Engineer: The target is a ribosomal subunit interface protein: MEPDSIRALIEHQSAELRALFPQITDCHSALEQWSEDGERRHSLWLDIRWPQRQALVSGPALHDAQAAVDAAFRLARERVAPTARA

The starting nanobody is: EVQLVESGGGLVQPGGSLRLSCAASGGLSSDDIMGWFRQAPGKEREFVAAIELSSGRKAYADSVKGRFTISADNSKNTAYLQMNSLKPEDTAVYYCAKSNYLPDADWGQGTLVTVSS

The two are predicted to dock like this:
């Protein structure tokens, strides 16, 4: 897995999230990687902020880094959508 | 009704250590995430560390990896942040948070950490 390509995917997905929900003021991420029973695991954590509110998303631990990024952002959309539409 | 109480801050020299505590008086579910955030003067509140209670999985901001360790004691409804090798740039008010959502009005006063000679 190339770190630069994963960072680019995270940046792209963050921009897509903010385009969908313009009230979002910040989206920060932390990618965690570890080995478990000889298998690599990835989990993306997101800190999403909009006026007077914040959500922390712990993405699922997945073998494929791109899948882990995608899954975290799907959860982020679920967290933001109910509170973003006033 | 009491929610989250941060403690353990103080003045410490560079290279020193502190341990912060966050007591959750409303109880913790195994589905909860406990997080630590910090805010320095003139800056936005930044993510520091989090732990998913059900799995023990942890995440850290790059700026603190290898120096800070988050942990939790579910039986005491408390999360901890062990801060080692402290630097002046770690100076901030530290806040804790529970679960996925926190309105700005619910953030407490936090606990001040000052790293200075």
């Amino acid at each position: 897995m190339e770190p630069d390509s994963i960072r680019a995917l995270i940046e792209h997905q963050s921009a897509e999230l903010r385009a969908l929900f313009p009230q979002i003021t910040d989206c920060h991420s932390a990618l965690e990687q570890w080995s478990e029973d000889g298998e690599r695991r990835h989990s993306l954590w997101l800190d999403i902020r909009w006026p007077q509110r914040q959500a922390l998303v712990s993405g699922p631990a997945l073998h494929d880094a791109q899948a882990a990024v995608d899954a975290a952002f799907r959860l982020a959309r679920e967290r933001v959508a109910p509170t973003a539409r006033a | 009704e009491v929610q989250l109480v941060e403690s353990g801050g103080g003045l410490v020299q560079p290279g020193g250590s502190l341990r912060l505590s966050c007591a959750a008086s409303g109880g913790l579910s195994s589905d909860d995430i406990m997080g630590w955030f910090r805010q320095a003067p003139g800056k936005e509140r930044e993510f520091v560390a989090a732990i998913e209670l059900s799995s023990g999985r942890k995440a850290y901001a790059d700026s603190v990896k290898g120096r800070f360790t988050i942990s939790a004691d579910n039986s005491k409804n408390t999360a901890y942040l062990q801060m080692n090798s402290l630097k002046p740039e770690d100076t901030a008010v530290y806040y804790c948070a529970k679960s996925n959502y926190l309105p700005d009005a619910d953030w407490g006063q936090g606990t001040l950490v000052t790293v200075s000679s």

Where do they meet?

Analyst: Mainly along target strands carrying Glu32, Trp45 and Gln54 through Ser58. Numbering is sequential along each chain, not by an antibody scheme. All structures and outcomes here are computed, not measured.

Engineer: Round one makes two swaps in the binder's CDR3, Pro103Asn and Ala105Trp. Pro103 grazes target Gln52 and Arg53; Ala105 has no steady contact. Is association less stable?

Analyst: Yes, predicted stability falls sharply. Trp105 rests against target Gln54 and Leu56, but binder Tyr101 and Asp104 lose packing, suggesting a disturbed loop.

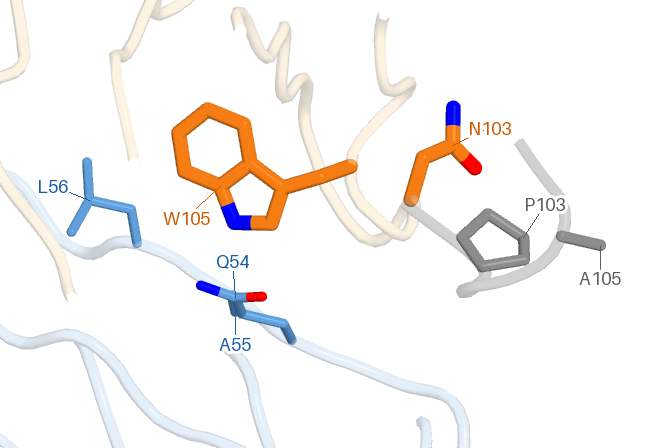
Pro103Asn and Ala105Trp by target Gln54 and Leu56, with the old binder overlaid: old side chains gray, new orange, target blue. Only one of the repeated predictions is pictured each time, with dashes for its possible hydrogen bonds; the description keeps to bonds found in a majority of the models.

Engineer: In CDR2, Arg57 lies against target Trp34 and hydrogen-bonds to target Ser43 and the Gly59 backbone. How does Arg57Leu compare with the incumbent, still the starting design?

Analyst: Its predicted affinity falls far short, and no reliable pose emerges. Leucine cannot make those hydrogen bonds, a likely cause.

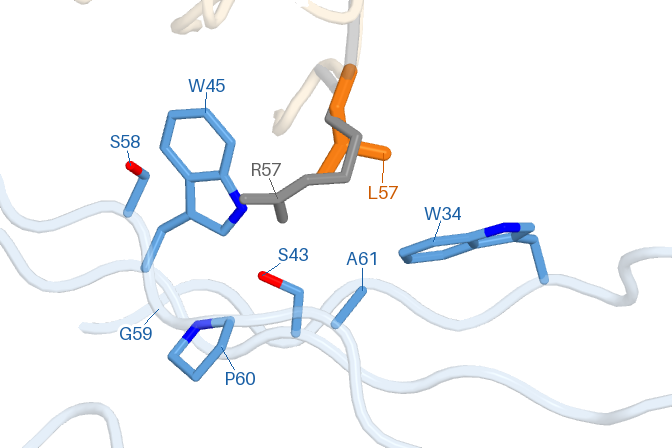
Arg57Leu on the earlier pose, near target Trp34 and Ser43.

Engineer: Lys58 in CDR2 brushes target Glu32 and Trp45. Does Lys58Ser, with Ala105Trp at the unengaged alanine, favour binding?

Analyst: The pair strongly disfavours predicted binding. With the pose uncertain, contacts cannot explain why.

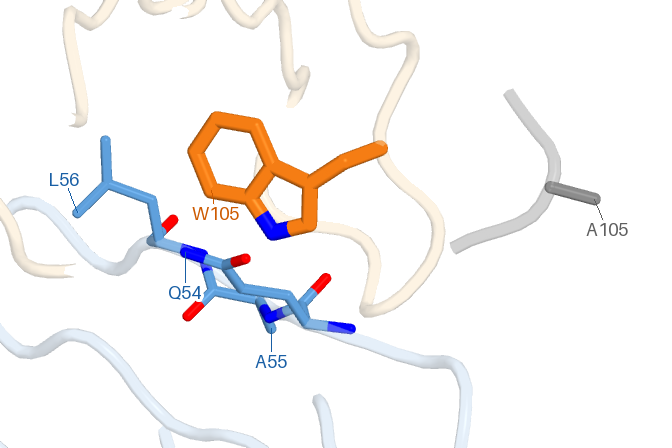
Ala105Trp on the earlier pose, near target Gln54 and Leu56.

Engineer: In CDR3, Ser99 skims target Leu56, and Pro103 target Gln52 and Arg53. Do Ser99Gln and Pro103Asn leave binding intact?

Analyst: Yes, predicted binding improves, making this the incumbent. Gln99 packs against target Leu56 and hydrogen-bonds to its backbone, plausibly through its longer reach. The Asn103 backbone bonds to target Arg79, and binder Asp104 gains a salt bridge to target Arg53. Neither swap earns sole credit.

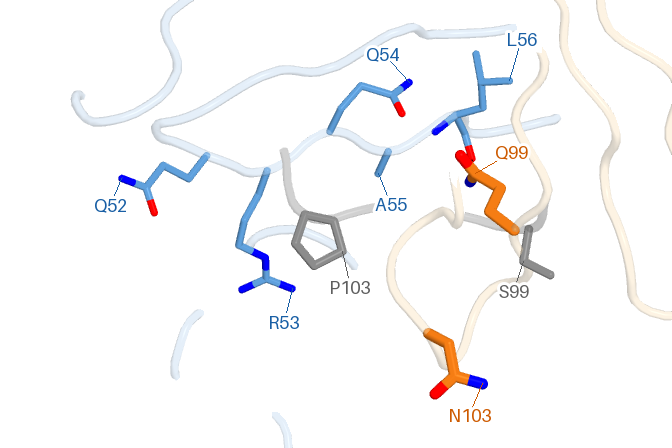
Ser99Gln and Pro103Asn along target Gln52 through Leu56.

Engineer: Binder Arg57 now also bonds to target Ser58. Does Arg57Met bind better?

Analyst: No, it is predicted to bind far worse, with no dependable pose. Methionine is long and flexible, so length alone seems insufficient.

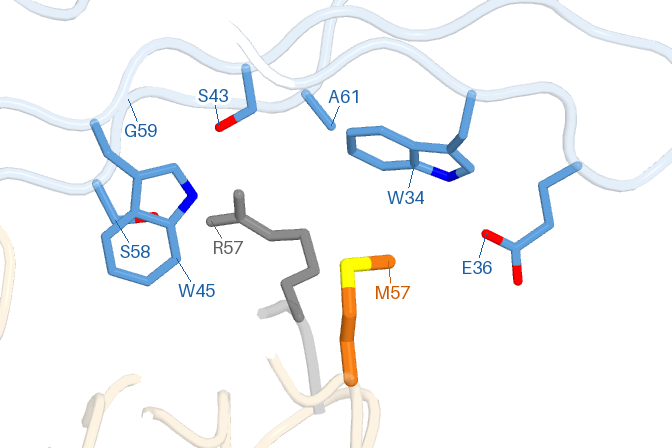
Arg57Met near target Trp34, Ser43 and Ser58.

Engineer: Does Arg57Gln, facing the same target serines, make association less stable?

Analyst: Yes, much less in the prediction, and placement is uncertain. Glutamine donates hydrogen bonds, but arginine's reach or charge may be needed too.

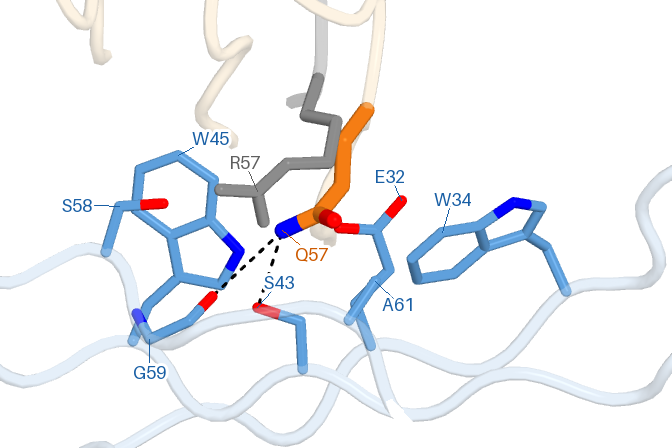
Arg57Gln near target Ser43, Ser58 and Gly59.

Engineer: Binder Ala105 now grazes target Gln54. How does Ala105Trp alone compare with the incumbent?

Analyst: It has better predicted affinity and takes over. Trp105 packs against target Gln54 and Leu56 and bonds to the Gln54 backbone; binder Arg45 and Asn103 also gain bonds to that residue. The broad ring probably covers surface alanine cannot. This design differs from round one's only by Gln99, so the benefit appears to depend on that glutamine.

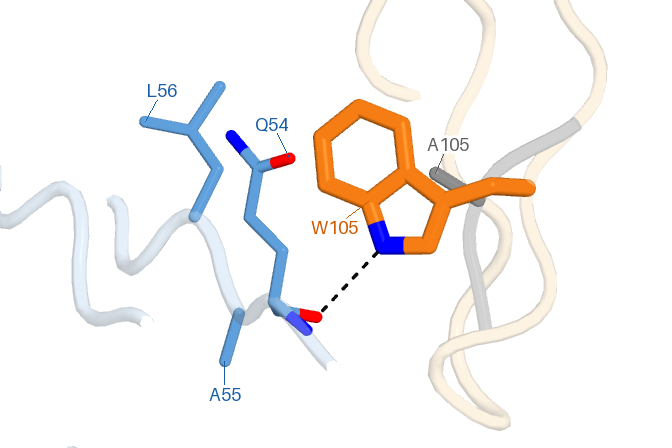
Ala105Trp beside target Gln54, Ala55 and Leu56.

Engineer: Binder Gln99 holds target Leu56 by packing and a backbone bond. Does Gln99Arg favour binding?

Analyst: It heavily disfavours modelled binding, leaving no trustworthy pose. A longer, charged side chain may not fit where the neutral amide does.

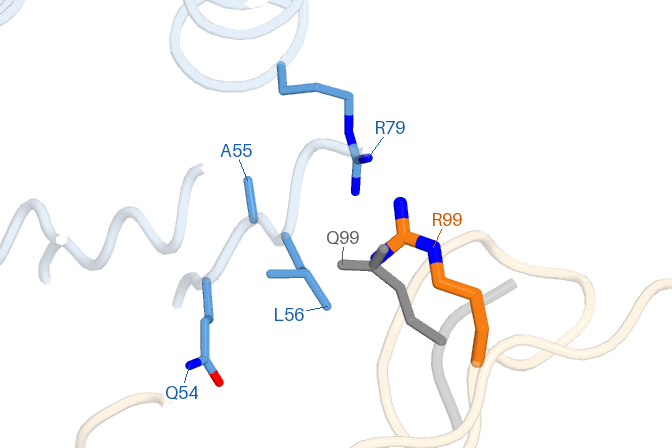
Gln99Arg near target Leu56 and Arg79.

Engineer: In CDR2, Glu52 contacts target Trp45 and, like Arg57, bonds to target Ser58. Do Glu52Thr and Arg57Tyr leave binding intact?

Analyst: No, predicted binding is badly impaired and the pose unresolved. Replacing both partners of that serine could be responsible.

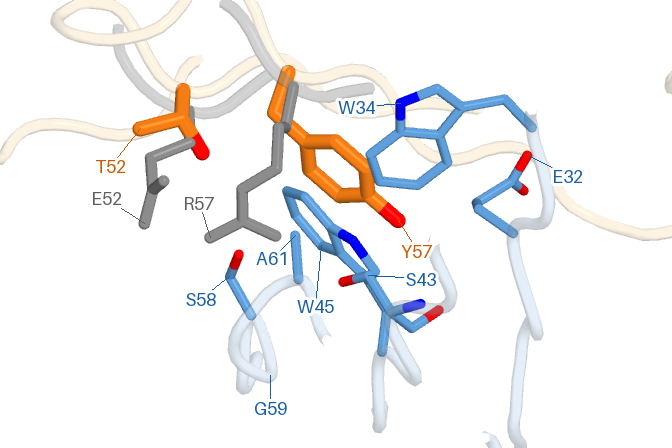
Glu52Thr and Arg57Tyr on the earlier pose, near target Trp45 and Ser58.

Engineer: Arg57Asp reverses the charge beside target Ser43, Ser58 and Gly59. Does binding go up?

Analyst: No, computed binding drops steeply, without a settled pose. Aspartate is short and accepts hydrogen bonds where arginine donates, a probable mismatch.

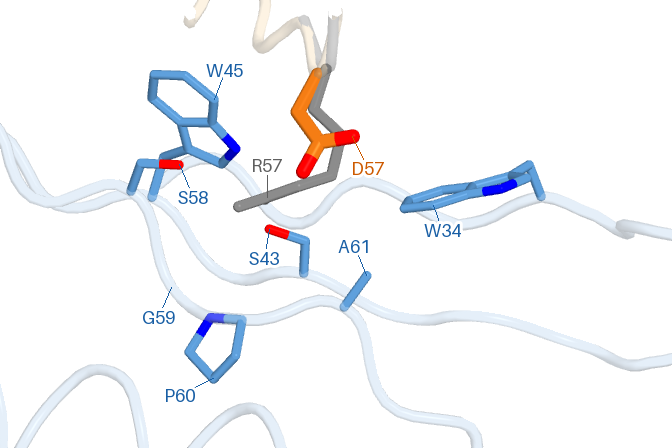
Arg57Asp on the earlier pose, near target Ser43 and Gly59.

Engineer: Arg57Asn offers those same partners a neutral amide. Is association less stable?

Analyst: Yes, far less, as modelled. Asn57 only brushes target Trp45, apparently too short for arginine's contacts, and binder Asn103 loses hold of target Gln54 and Ala55.

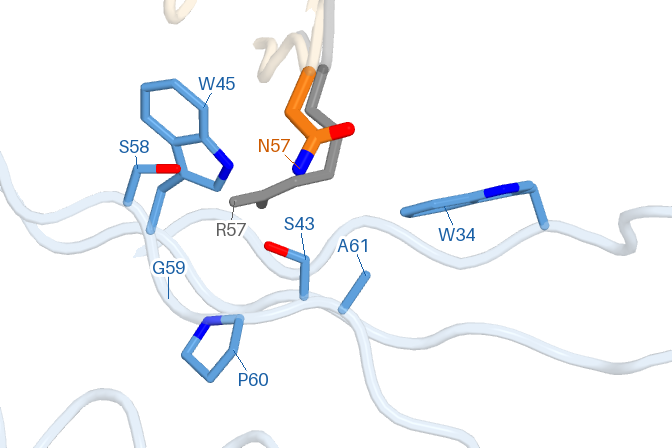
Arg57Asn near target Ser43 and Trp45.

Engineer: Arg57Val replaces that hydrogen-bonding arginine, alongside Ala59Glu in CDR2, where alanine sits against target Glu32 and Trp45. How does affinity compare?

Analyst: It is predicted to fall far below the incumbent's, with no clear pose. Besides losing arginine, the pair may crowd like charges at target Glu32.

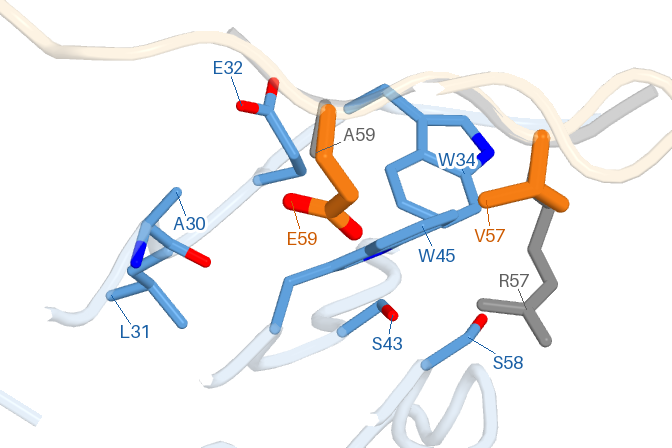
Arg57Val and Ala59Glu on the earlier pose, near target Glu32 and Trp45.

Engineer: Arg57Leu and Lys58Ile replace the serine-bonding arginine and the lysine skimming target Glu32 and Trp45. Do they favour binding?

Analyst: They strongly disfavour predicted binding, and placement is unreliable. Arg57Leu fares similarly alone, so isoleucine need not be to blame.

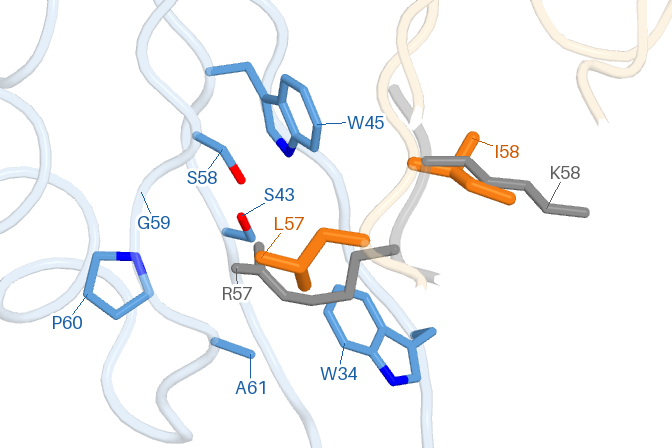
Arg57Leu and Lys58Ile on the earlier pose, near target Trp34 and Trp45.

Engineer: Ala50 in CDR2 rests on target Trp45; Asn100 in CDR3 now lacks a steady contact. Do Ala50Val and Asn100Ser leave binding intact?

Analyst: No, modelled binding suffers greatly, with no firm pose. Branched valine may crowd target Trp45, though neither swap is isolated.

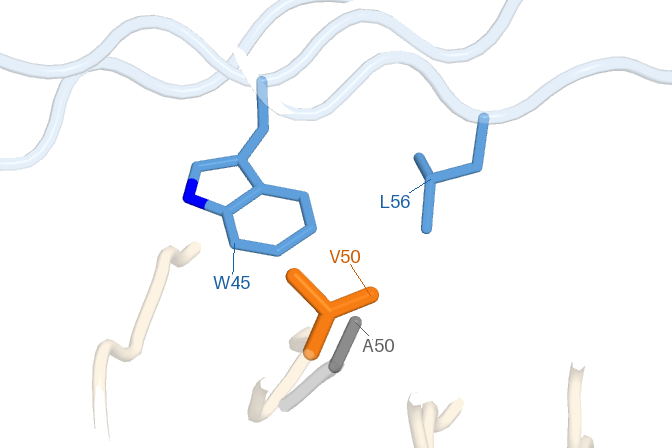
Ala50Val on the earlier pose, near target Trp45 and Leu56.

Engineer: Binder Lys58 grazes target Glu32 and Trp45, while Trp105 covers target Gln54 and Leu56. Do Lys58Arg and Trp105Ala improve binding?

Analyst: No, predicted binding is worse. Arg58 stays peripheral, Ala105 hardly reaches target Gln54, and neighbouring bonds to that residue vanish. Given round seven, losing the ring is the likelier cause.

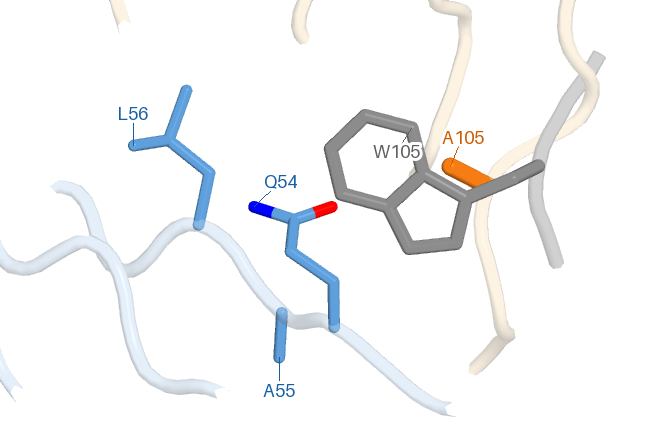
Trp105Ala beside target Gln54 and Leu56.

Engineer: Lys58Ser changes that lightly touching lysine, and Tyr101Pro a CDR3 residue now without steady contact. Is association less stable?

Analyst: No, it is predicted to be more stable, and this becomes the incumbent. Binder Ser58 still only grazes the target, Pro101 has no lasting contact, and Arg57 loses its bond to target Ser58. Contacts don't explain the gain; proline might stiffen the loop.

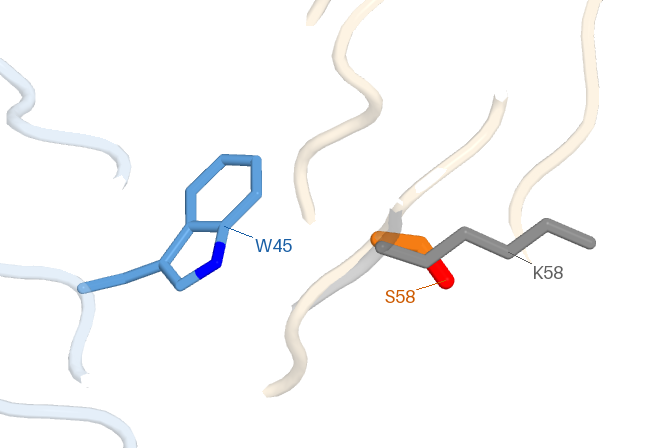
Lys58Ser near target Trp45.

Engineer: Binder Ser58 brushes target Glu32 and Trp45; Asn103 bonds to the target's Gln54 backbone and meets its Ala55. How does Ser58Met with Asn103Gln compare?

Analyst: It falls short of the incumbent's predicted affinity. Met58 stays marginal, Gln103 merely skims target Arg79, and binder Trp105 loses its backbone bond. The longer amide may fit this strand poorly, though methionine could contribute.

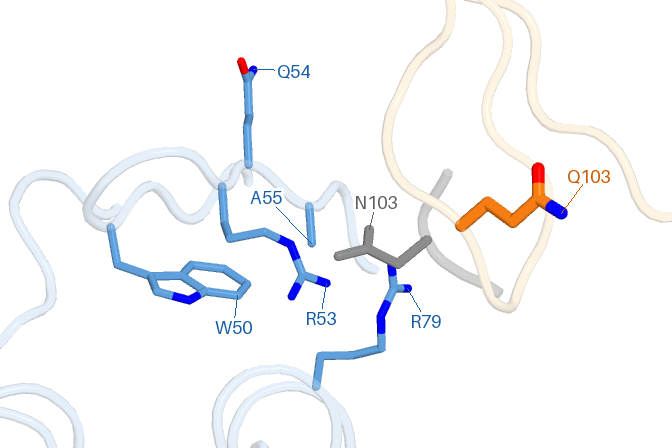
Asn103Gln near target Gln54, Ala55 and Arg79.

Engineer: Ile51 in CDR2 scarcely contacts target Trp45. Does Ile51Arg favour binding?

Analyst: It strongly disfavours predicted binding. Arg51 has the same faint contact, so the interface offers no explanation; charge might disturb the nanobody's own packing.

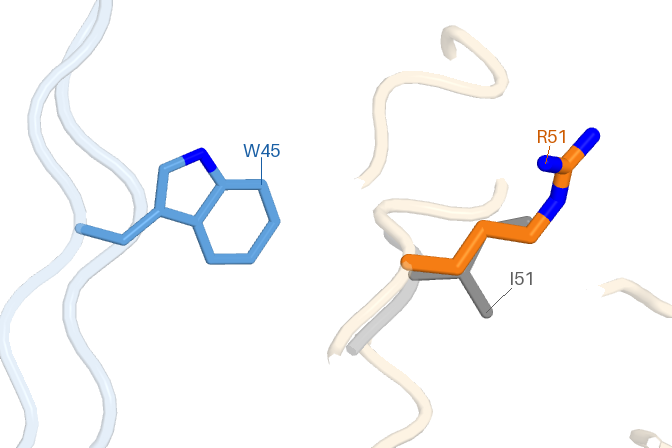
Ile51Arg near target Trp45.

Engineer: Which design comes out best?

Analyst: The one carrying Lys58Ser, Ser99Gln, Tyr101Pro, Pro103Asn and Ala105Trp, predicted to bind far better than the start: EVQLVESGGGLVQPGGSLRLSCAASGGLSSDDIMGWFRQAPGKEREFVAAIELSSGRSAYADSVKGRFTISADNSKNTAYLQMNSLKPEDTAVYYCAKQNPLNDWDWGQGTLVTVSS

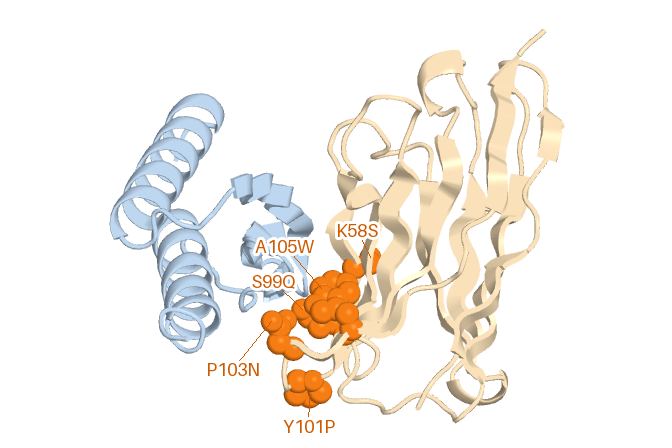
The final complex, target pale blue and binder pale orange, with changed side chains as orange spheres.

Engineer: What does this target want from a binder?

Analyst: The predictions favour side chains that both pack against the target's Gln54 to Leu56 strand and hydrogen-bond to its backbone: glutamine at binder position 99, asparagine at 103 and, with those present, tryptophan at 105. They favour arginine at 57, a long donor reaching target Ser43 and Gly59. Small binder Ala50 and Ala59 sit against target Trp45, while binder Glu52 and Lys65 supply polar partners for target Ser58 and Glu32.

They argue against replacing binder Arg57 or putting arginine at 51 or 99. Larger residues at 50, 59 and 103 also look unfavourable, though that evidence comes only from paired swaps.